A nanobody against a bacterial HD domain protein

The binder covers a mostly polar patch on a bacterial HD domain-containing protein. Two loops form much of it, one carrying glycine, glutamine and lysine, the other running from a glutamate to a valine. Helices alongside contribute a tyrosine and several charged residues.

Target sequence: MTLERAIAIAAEAHAGQKDRAGAPYILHPIRLMIQMDSENAMMAAVLHDVVENSVWTLDDLRKEGFSNEVLNAVDSLTHRDKEGEDYWDYIQRTKSDPIAIKVKLADLEDNLNPDRLNEVTEKDEKRFDRYRKAQEMLL

Starting nanobody: QVQLVESGGGLVQAGGSLRLSCAASGFTVREVEMAWYRQAPGKEREWVAAISGILGSLKYADSVKGRFTISRDNAKNTVYLQMNSLKPEDTAVYYCYVYYAGRYWGQGTQVTVSA

Backbone model:
């Protein structure tokens, strides 16, 4: 399966979605993808929120022909919020996959960038504290 | 602020029909993927149907294909789920869902299908 196909899926899945600053959501996974040092890590990064933030499933991605290496990383990166998974259990789960840990560290760093927000609120500060704690768990 | 309000649930006999509505505010339904999920007693919430943003492409879970139709009215900023040929296993609380600068769920509407 090609990187171009992974990018196309992510673009379709995230179409119209916005980040907290009102920018197109697709820019976030693309920024993560660019930072990765292998094609499989690039695919996992660009796809990392596709299952979490859209109706795409891991089975849909498997049917597209992505490798088990990519699929396992995306699975590790998908918080099972709909199933009530504790956030800290989720972070602990990402540590077991070498691609997922790289992508999650980049994800946390991108989410900690206040330059994308017009105003940093108290809710933003609490969210940033959670992200910093997650970084500590992964390093 | 994003808000989703479902309506149209009720009690219906097997083989009957219902139409659910999800009135949205705080964003434009045409721009983003909208989805219906359902949760039966004692089960996890499961995906039912989706309509993509600008393209309006439709997707359905295998269990509802051919019986349910998702649609939208962009002028009313509302998404619909037409449910035909209802079965007792369709009994659930039905939720409207969007990801738009965060995850948003409606409060849910109960659908009960009696034998």

Numbering is sequential along each chain and follows no antibody scheme. All structures are computed, and each change in binding is a prediction about the modelled interface, never a measurement. The baseline is the best design so far, initially the starting nanobody.

The first variant, A50R/Y97A, is disfavored by the calculation. In the baseline, the binder's A50 in CDR2 rests against target V55, while Y97 in CDR3 only grazes target E52. The variant has no reliable pose. Arginine may crowd the valine and alanine may leave a gap, but the two effects cannot be separated.

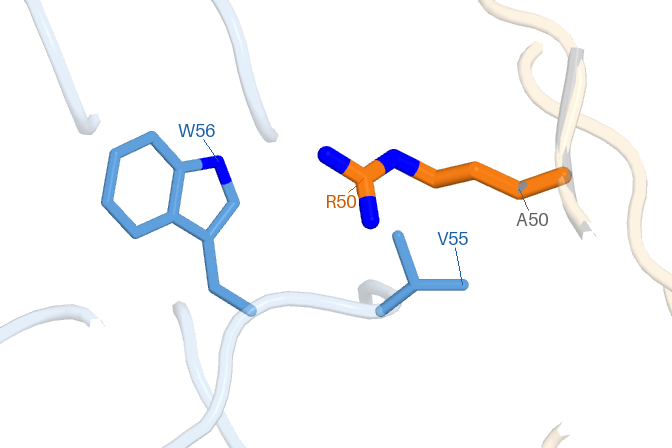
A50R near target V55 and W56, overlaid on the earlier design's pose, with the old side chain gray, the new one orange and target residues blue. Dashes in these pictures mark polar contacts in a single prediction; the text counts only contacts that most of the models share.

Y99N underperforms in silico. The binder's Y99 in CDR3 lies against target Q17, Y25 and N53, spanning both loops. With asparagine there, the complex cannot be placed with confidence, suggesting that a small amide cannot replace the broad face of a ring.

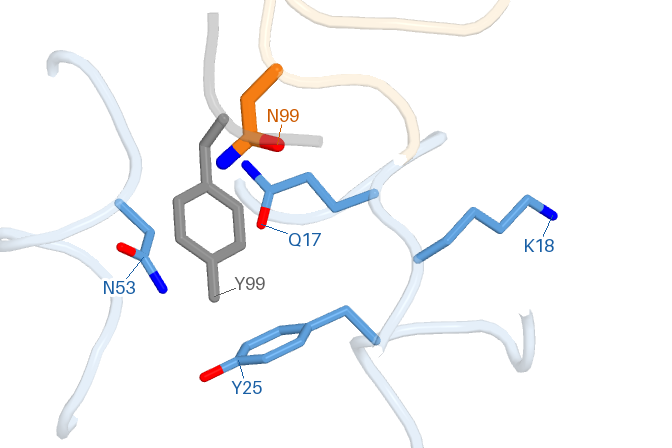
Y99N with target Q17, K18, Y25 and N53.

The calculation disfavors V32L/A101G. The binder's V32 in CDR1 touches target G16 and Q17, and A101 in CDR3 forms a backbone-to-backbone hydrogen bond with target K18. No dependable pose emerges. Leucine adds bulk and glycine adds flexibility, and either could unsettle the hold on this loop.

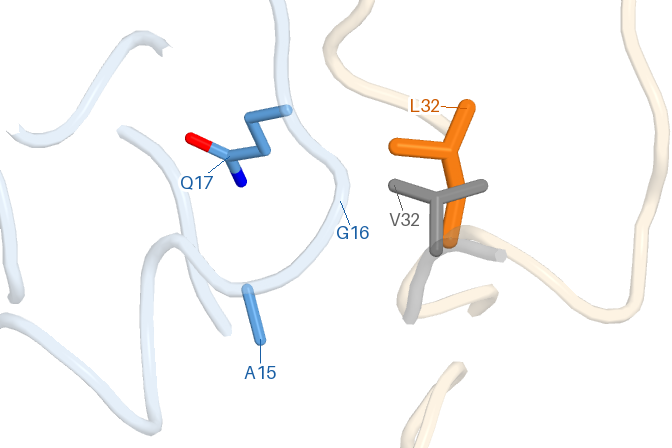
V32L beside target A15, G16 and Q17.

I54N/R103K outperforms the starting design in silico and becomes the baseline. Binder position 54 in CDR2 has no lasting target contact before or after. In CDR3, R103 made a salt bridge with target E52 and hydrogen bonds to N53 and the E52 backbone, whereas K103 forms salt bridges with both E52 and D81. The binder's framework Y37 loses its hydrogen bond to target K82. Pairing with both acids is a plausible benefit, though I54N may also contribute.

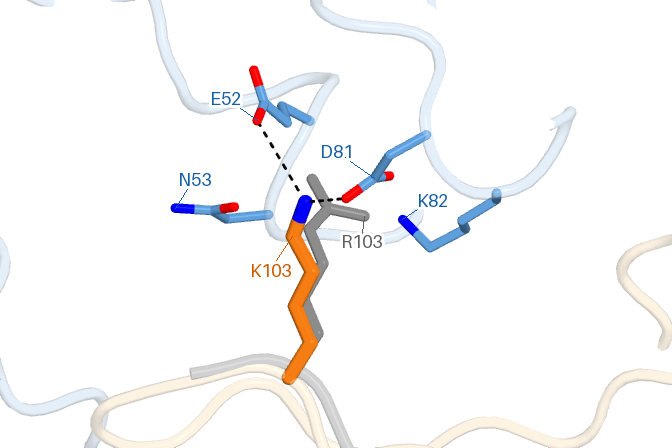
R103K with target E52, N53, D81 and K82.

A101Y is disfavored by the calculation. The tyrosine touches target K18 and D19, but the backbone hydrogen bond to K18 disappears, and the binder's Y99 loses contact with target Y25. Y37 regains its bond to target K82, evidently without compensating. A large side chain here probably displaces CDR3 from its close backbone pairing.

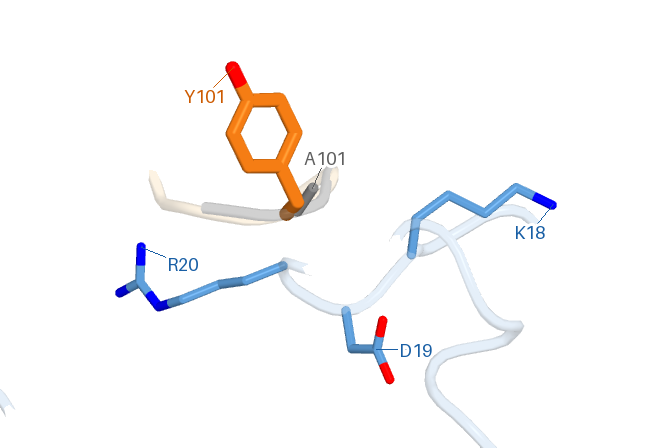
A101Y beside target K18, D19 and R20.

E31I/Y99F is favored by the calculation, and both substitutions are carried forward. In CDR1, the binder's E31 had a backbone hydrogen bond with target G16, while I31 only brushes A15 and G16. F99 keeps the ring's contacts with target Q17, Y25 and N53 but gives up a hydrogen bond to N53. Framework E44 also comes to rest against target E83. The hydroxyl appears dispensable, although the contacts do not reveal which substitution brings the gain.

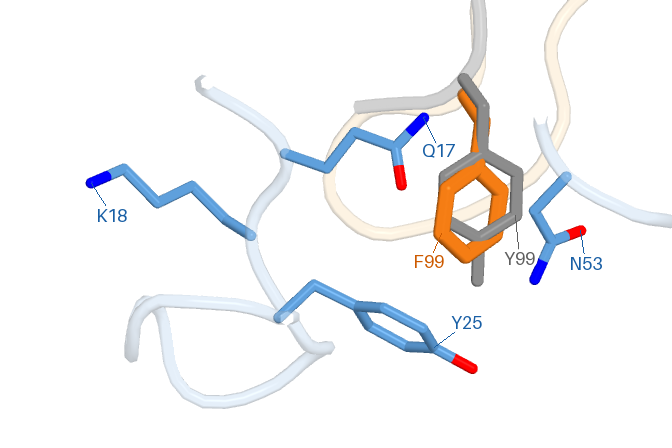
Y99F with target Q17, K18, Y25 and N53.

K103Y underperforms the baseline in silico. Tyrosine forms hydrogen bonds to target E52 and N53, but the lysine's salt bridges with E52 and D81 are gone. Neutral hydrogen bonds seem a poor exchange for a positive charge between neighboring acids.

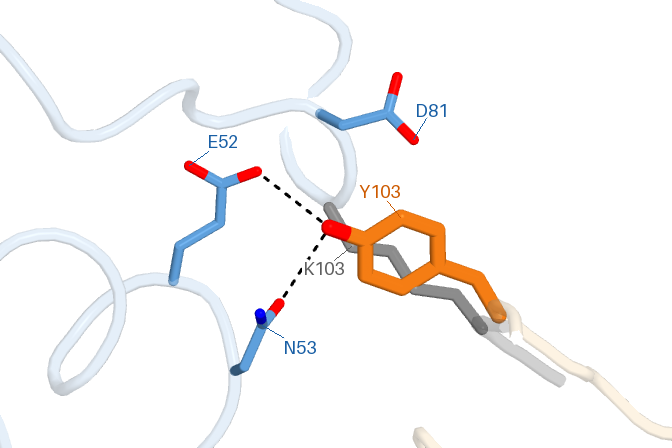
K103Y with target E52, N53 and D81.

The calculation strongly disfavors Y97I. In this baseline the binder's Y97 lies against target K82, whereas isoleucine makes no sustained contact. Binder Y37 and E44 also lose their contacts with target K82 and E83, and V32 loses Q17. New contacts from I31 and F99 to the target loops do not make up for this. The ring may support the whole helical side of the interface, since aromatics sit well against a lysine's long carbon chain.

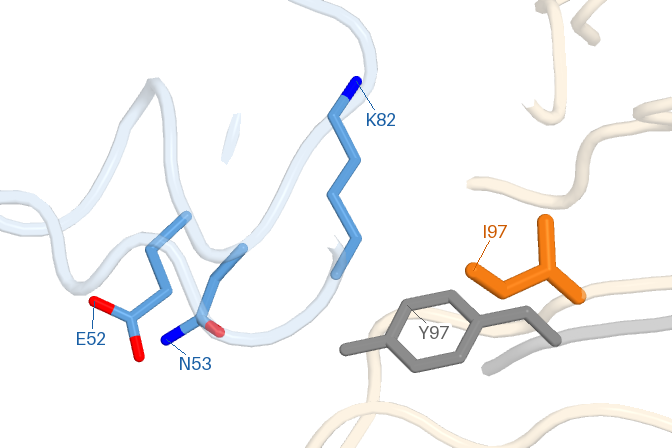
Y97I with target E52, N53 and K82.

V32L, now on its own, underperforms in silico. Leucine still touches target G16 and Q17, yet the binder's A101 loses its backbone hydrogen bond with target K18. The longer side chain may push the two proteins slightly apart along this loop, at the expense of a bond made by another CDR.

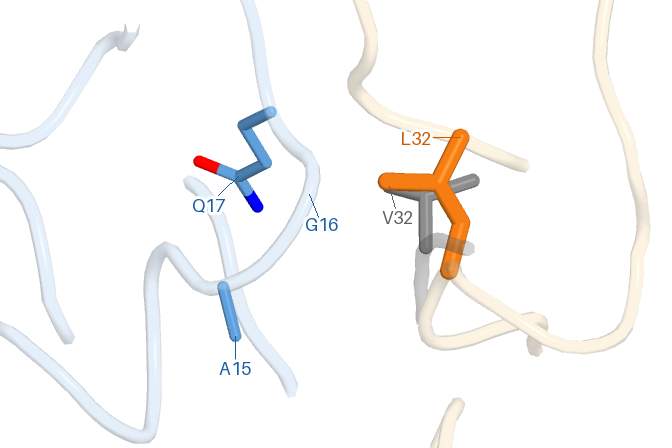
V32L against target A15, G16 and Q17.

E33M/F99Y is strongly disfavored by the calculation. The binder's E33 in CDR1 had nestled against target S54 and V55 and accepted a hydrogen bond from the V55 backbone, while F99 met Q17, Y25 and N53. The variant yields no trustworthy pose. Tyrosine at 99 was compatible with earlier baselines, so suspicion falls on methionine, a poor hydrogen-bond acceptor, but E33M is not tested alone.

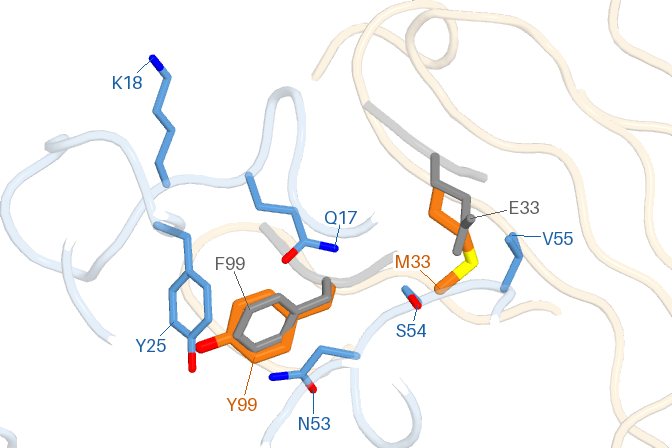
E33M/F99Y with target Q17, K18, Y25, N53, S54 and V55.

A35L outperforms the baseline in silico and is kept. Alanine at this CDR1 position scarcely reaches target V55, while leucine makes full contact. It joins the binder's W47, A50 and K59 around the valine, and probably fills spare room with a well-matched hydrophobic side chain.

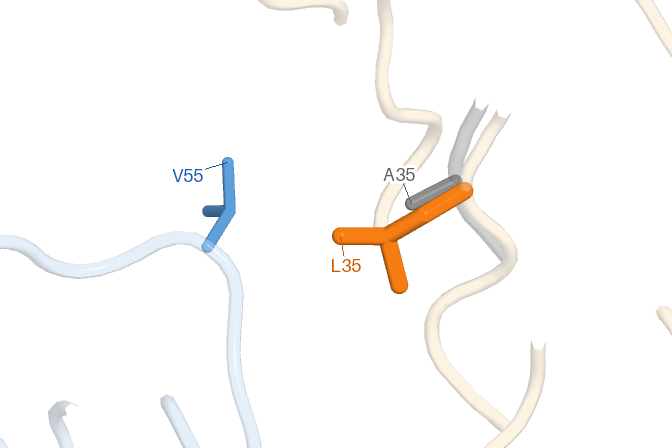
A35L next to target V55.

V32N underperforms by a wide margin in silico. Asparagine keeps the contact with target G16 but loses Q17, while the binder's A101 gains a contact with target K18. These modest shifts do not fully explain so large a drop. Together with V32L, the result suggests that this position needs both compactness and a nonpolar surface.

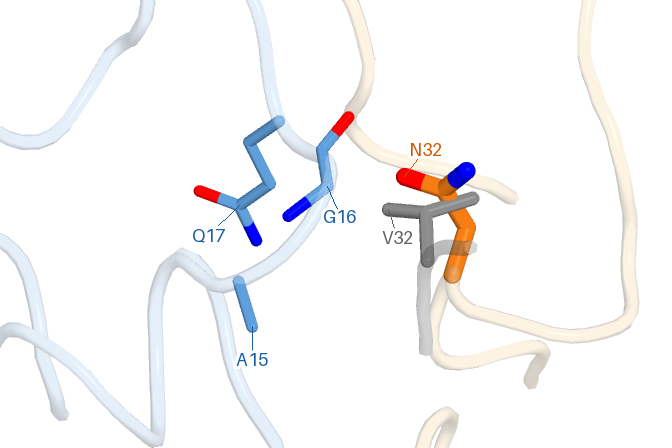
V32N beside target A15, G16 and Q17.

The calculation favors Y97W, which enters the baseline. Tryptophan retains the contact with target K82 and also reaches N53. Its larger ring system appears to link the helix with the adjacent loop, consistent with the cost of shrinking this position to isoleucine.

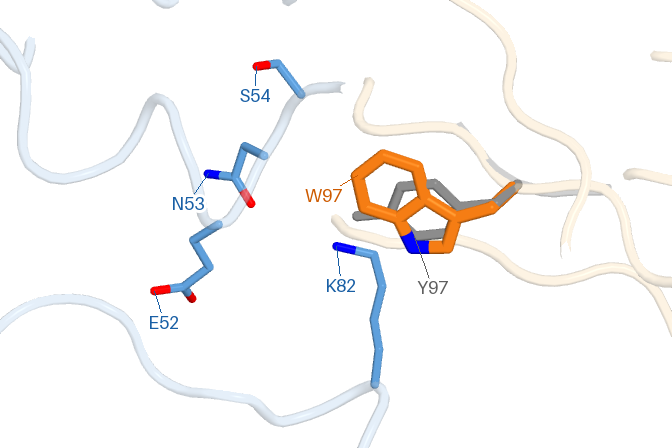
Y97W with target E52, N53, S54 and K82.

L35F/K103R is heavily disfavored by the calculation. The binder's F35 touches target S54 as well as V55. R103 keeps the salt bridge to target E52 and gains a hydrogen bond to N53, but loses D81 and sits near the like-charged R20. Binder Y37 again forms a hydrogen bond with target K82. Poorer charge pairing, crowding by phenylalanine, or both could account for the result.

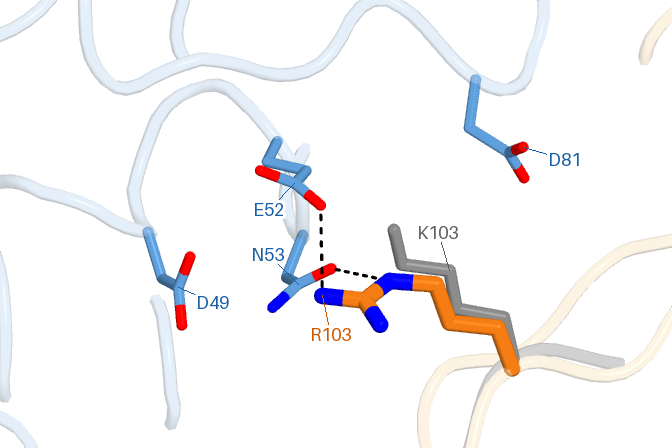
K103R with target D49, E52, N53 and D81.

L35K/A50S falls far short in silico, underperforming the baseline. The binder's L35 and A50 both contacted target V55, and the variant cannot be posed reliably. Introducing a charge and a hydroxyl probably spoils the valine's hydrophobic surroundings, though neither substitution can be blamed individually.

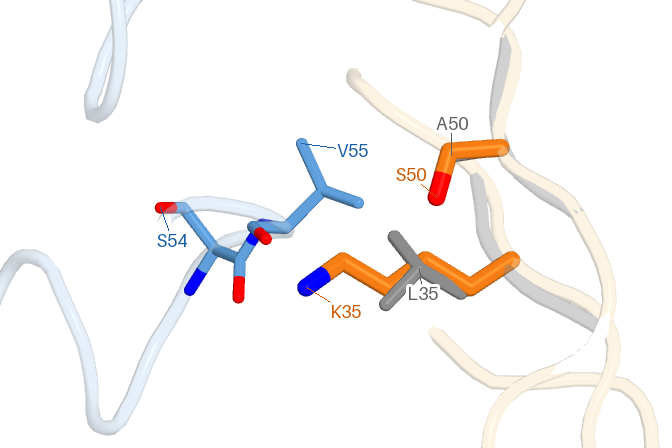
L35K/A50S near target S54 and V55, overlaid on the earlier design's pose.

The best design overall carries E31I/A35L/I54N/Y97W/Y99F/R103K. It is strongly favored over the starting nanobody by the calculation, and its interface is predicted with confidence.

Final nanobody: QVQLVESGGGLVQAGGSLRLSCAASGFTVRIVEMLWYRQAPGKEREWVAAISGNLGSLKYADSVKGRFTISRDNAKNTVYLQMNSLKPEDTAVYYCWVFYAGKYWGQGTQVTVSA

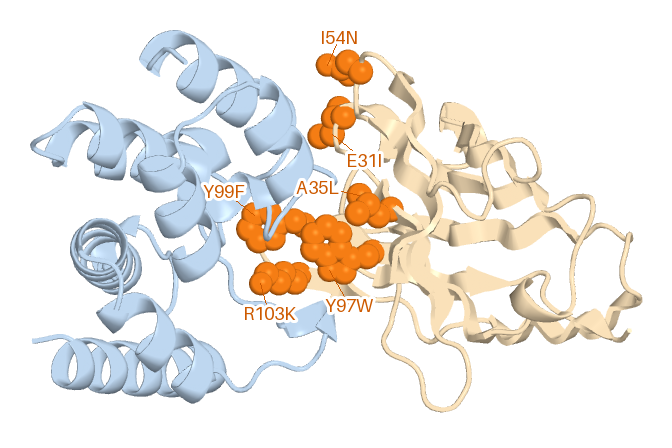
The whole final complex, with the target pale blue, the binder pale orange and side chains that differ from the start as orange spheres.

The predictions favor a binder that surrounds target V55 with nonpolar surface, using leucine at 35 alongside W47, A50 and the carbon chain of K59, while E33 bonds to the valine's backbone. They favor aromatics in CDR3: tryptophan at 97 against target N53 and K82, and a ring at 99, phenylalanine in the best design, against Q17, Y25 and N53. Lysine at 103 suits target E52 and D81. Along the target's G16 to K18 loop, compact V32 and A101 accompany Y100 and preserve the backbone hydrogen bond. Framework Y37, W105 and E44 complete the contact with target K82 and E83.

The predictions argue against extra bulk at binder positions 32 and 101, a polar residue at 32, losing the ring at 97 or 99, and removing the charge at 103. Less certainly, because those substitutions came in pairs, they also discourage polar or charged groups at 35 and 50 and replacing E33.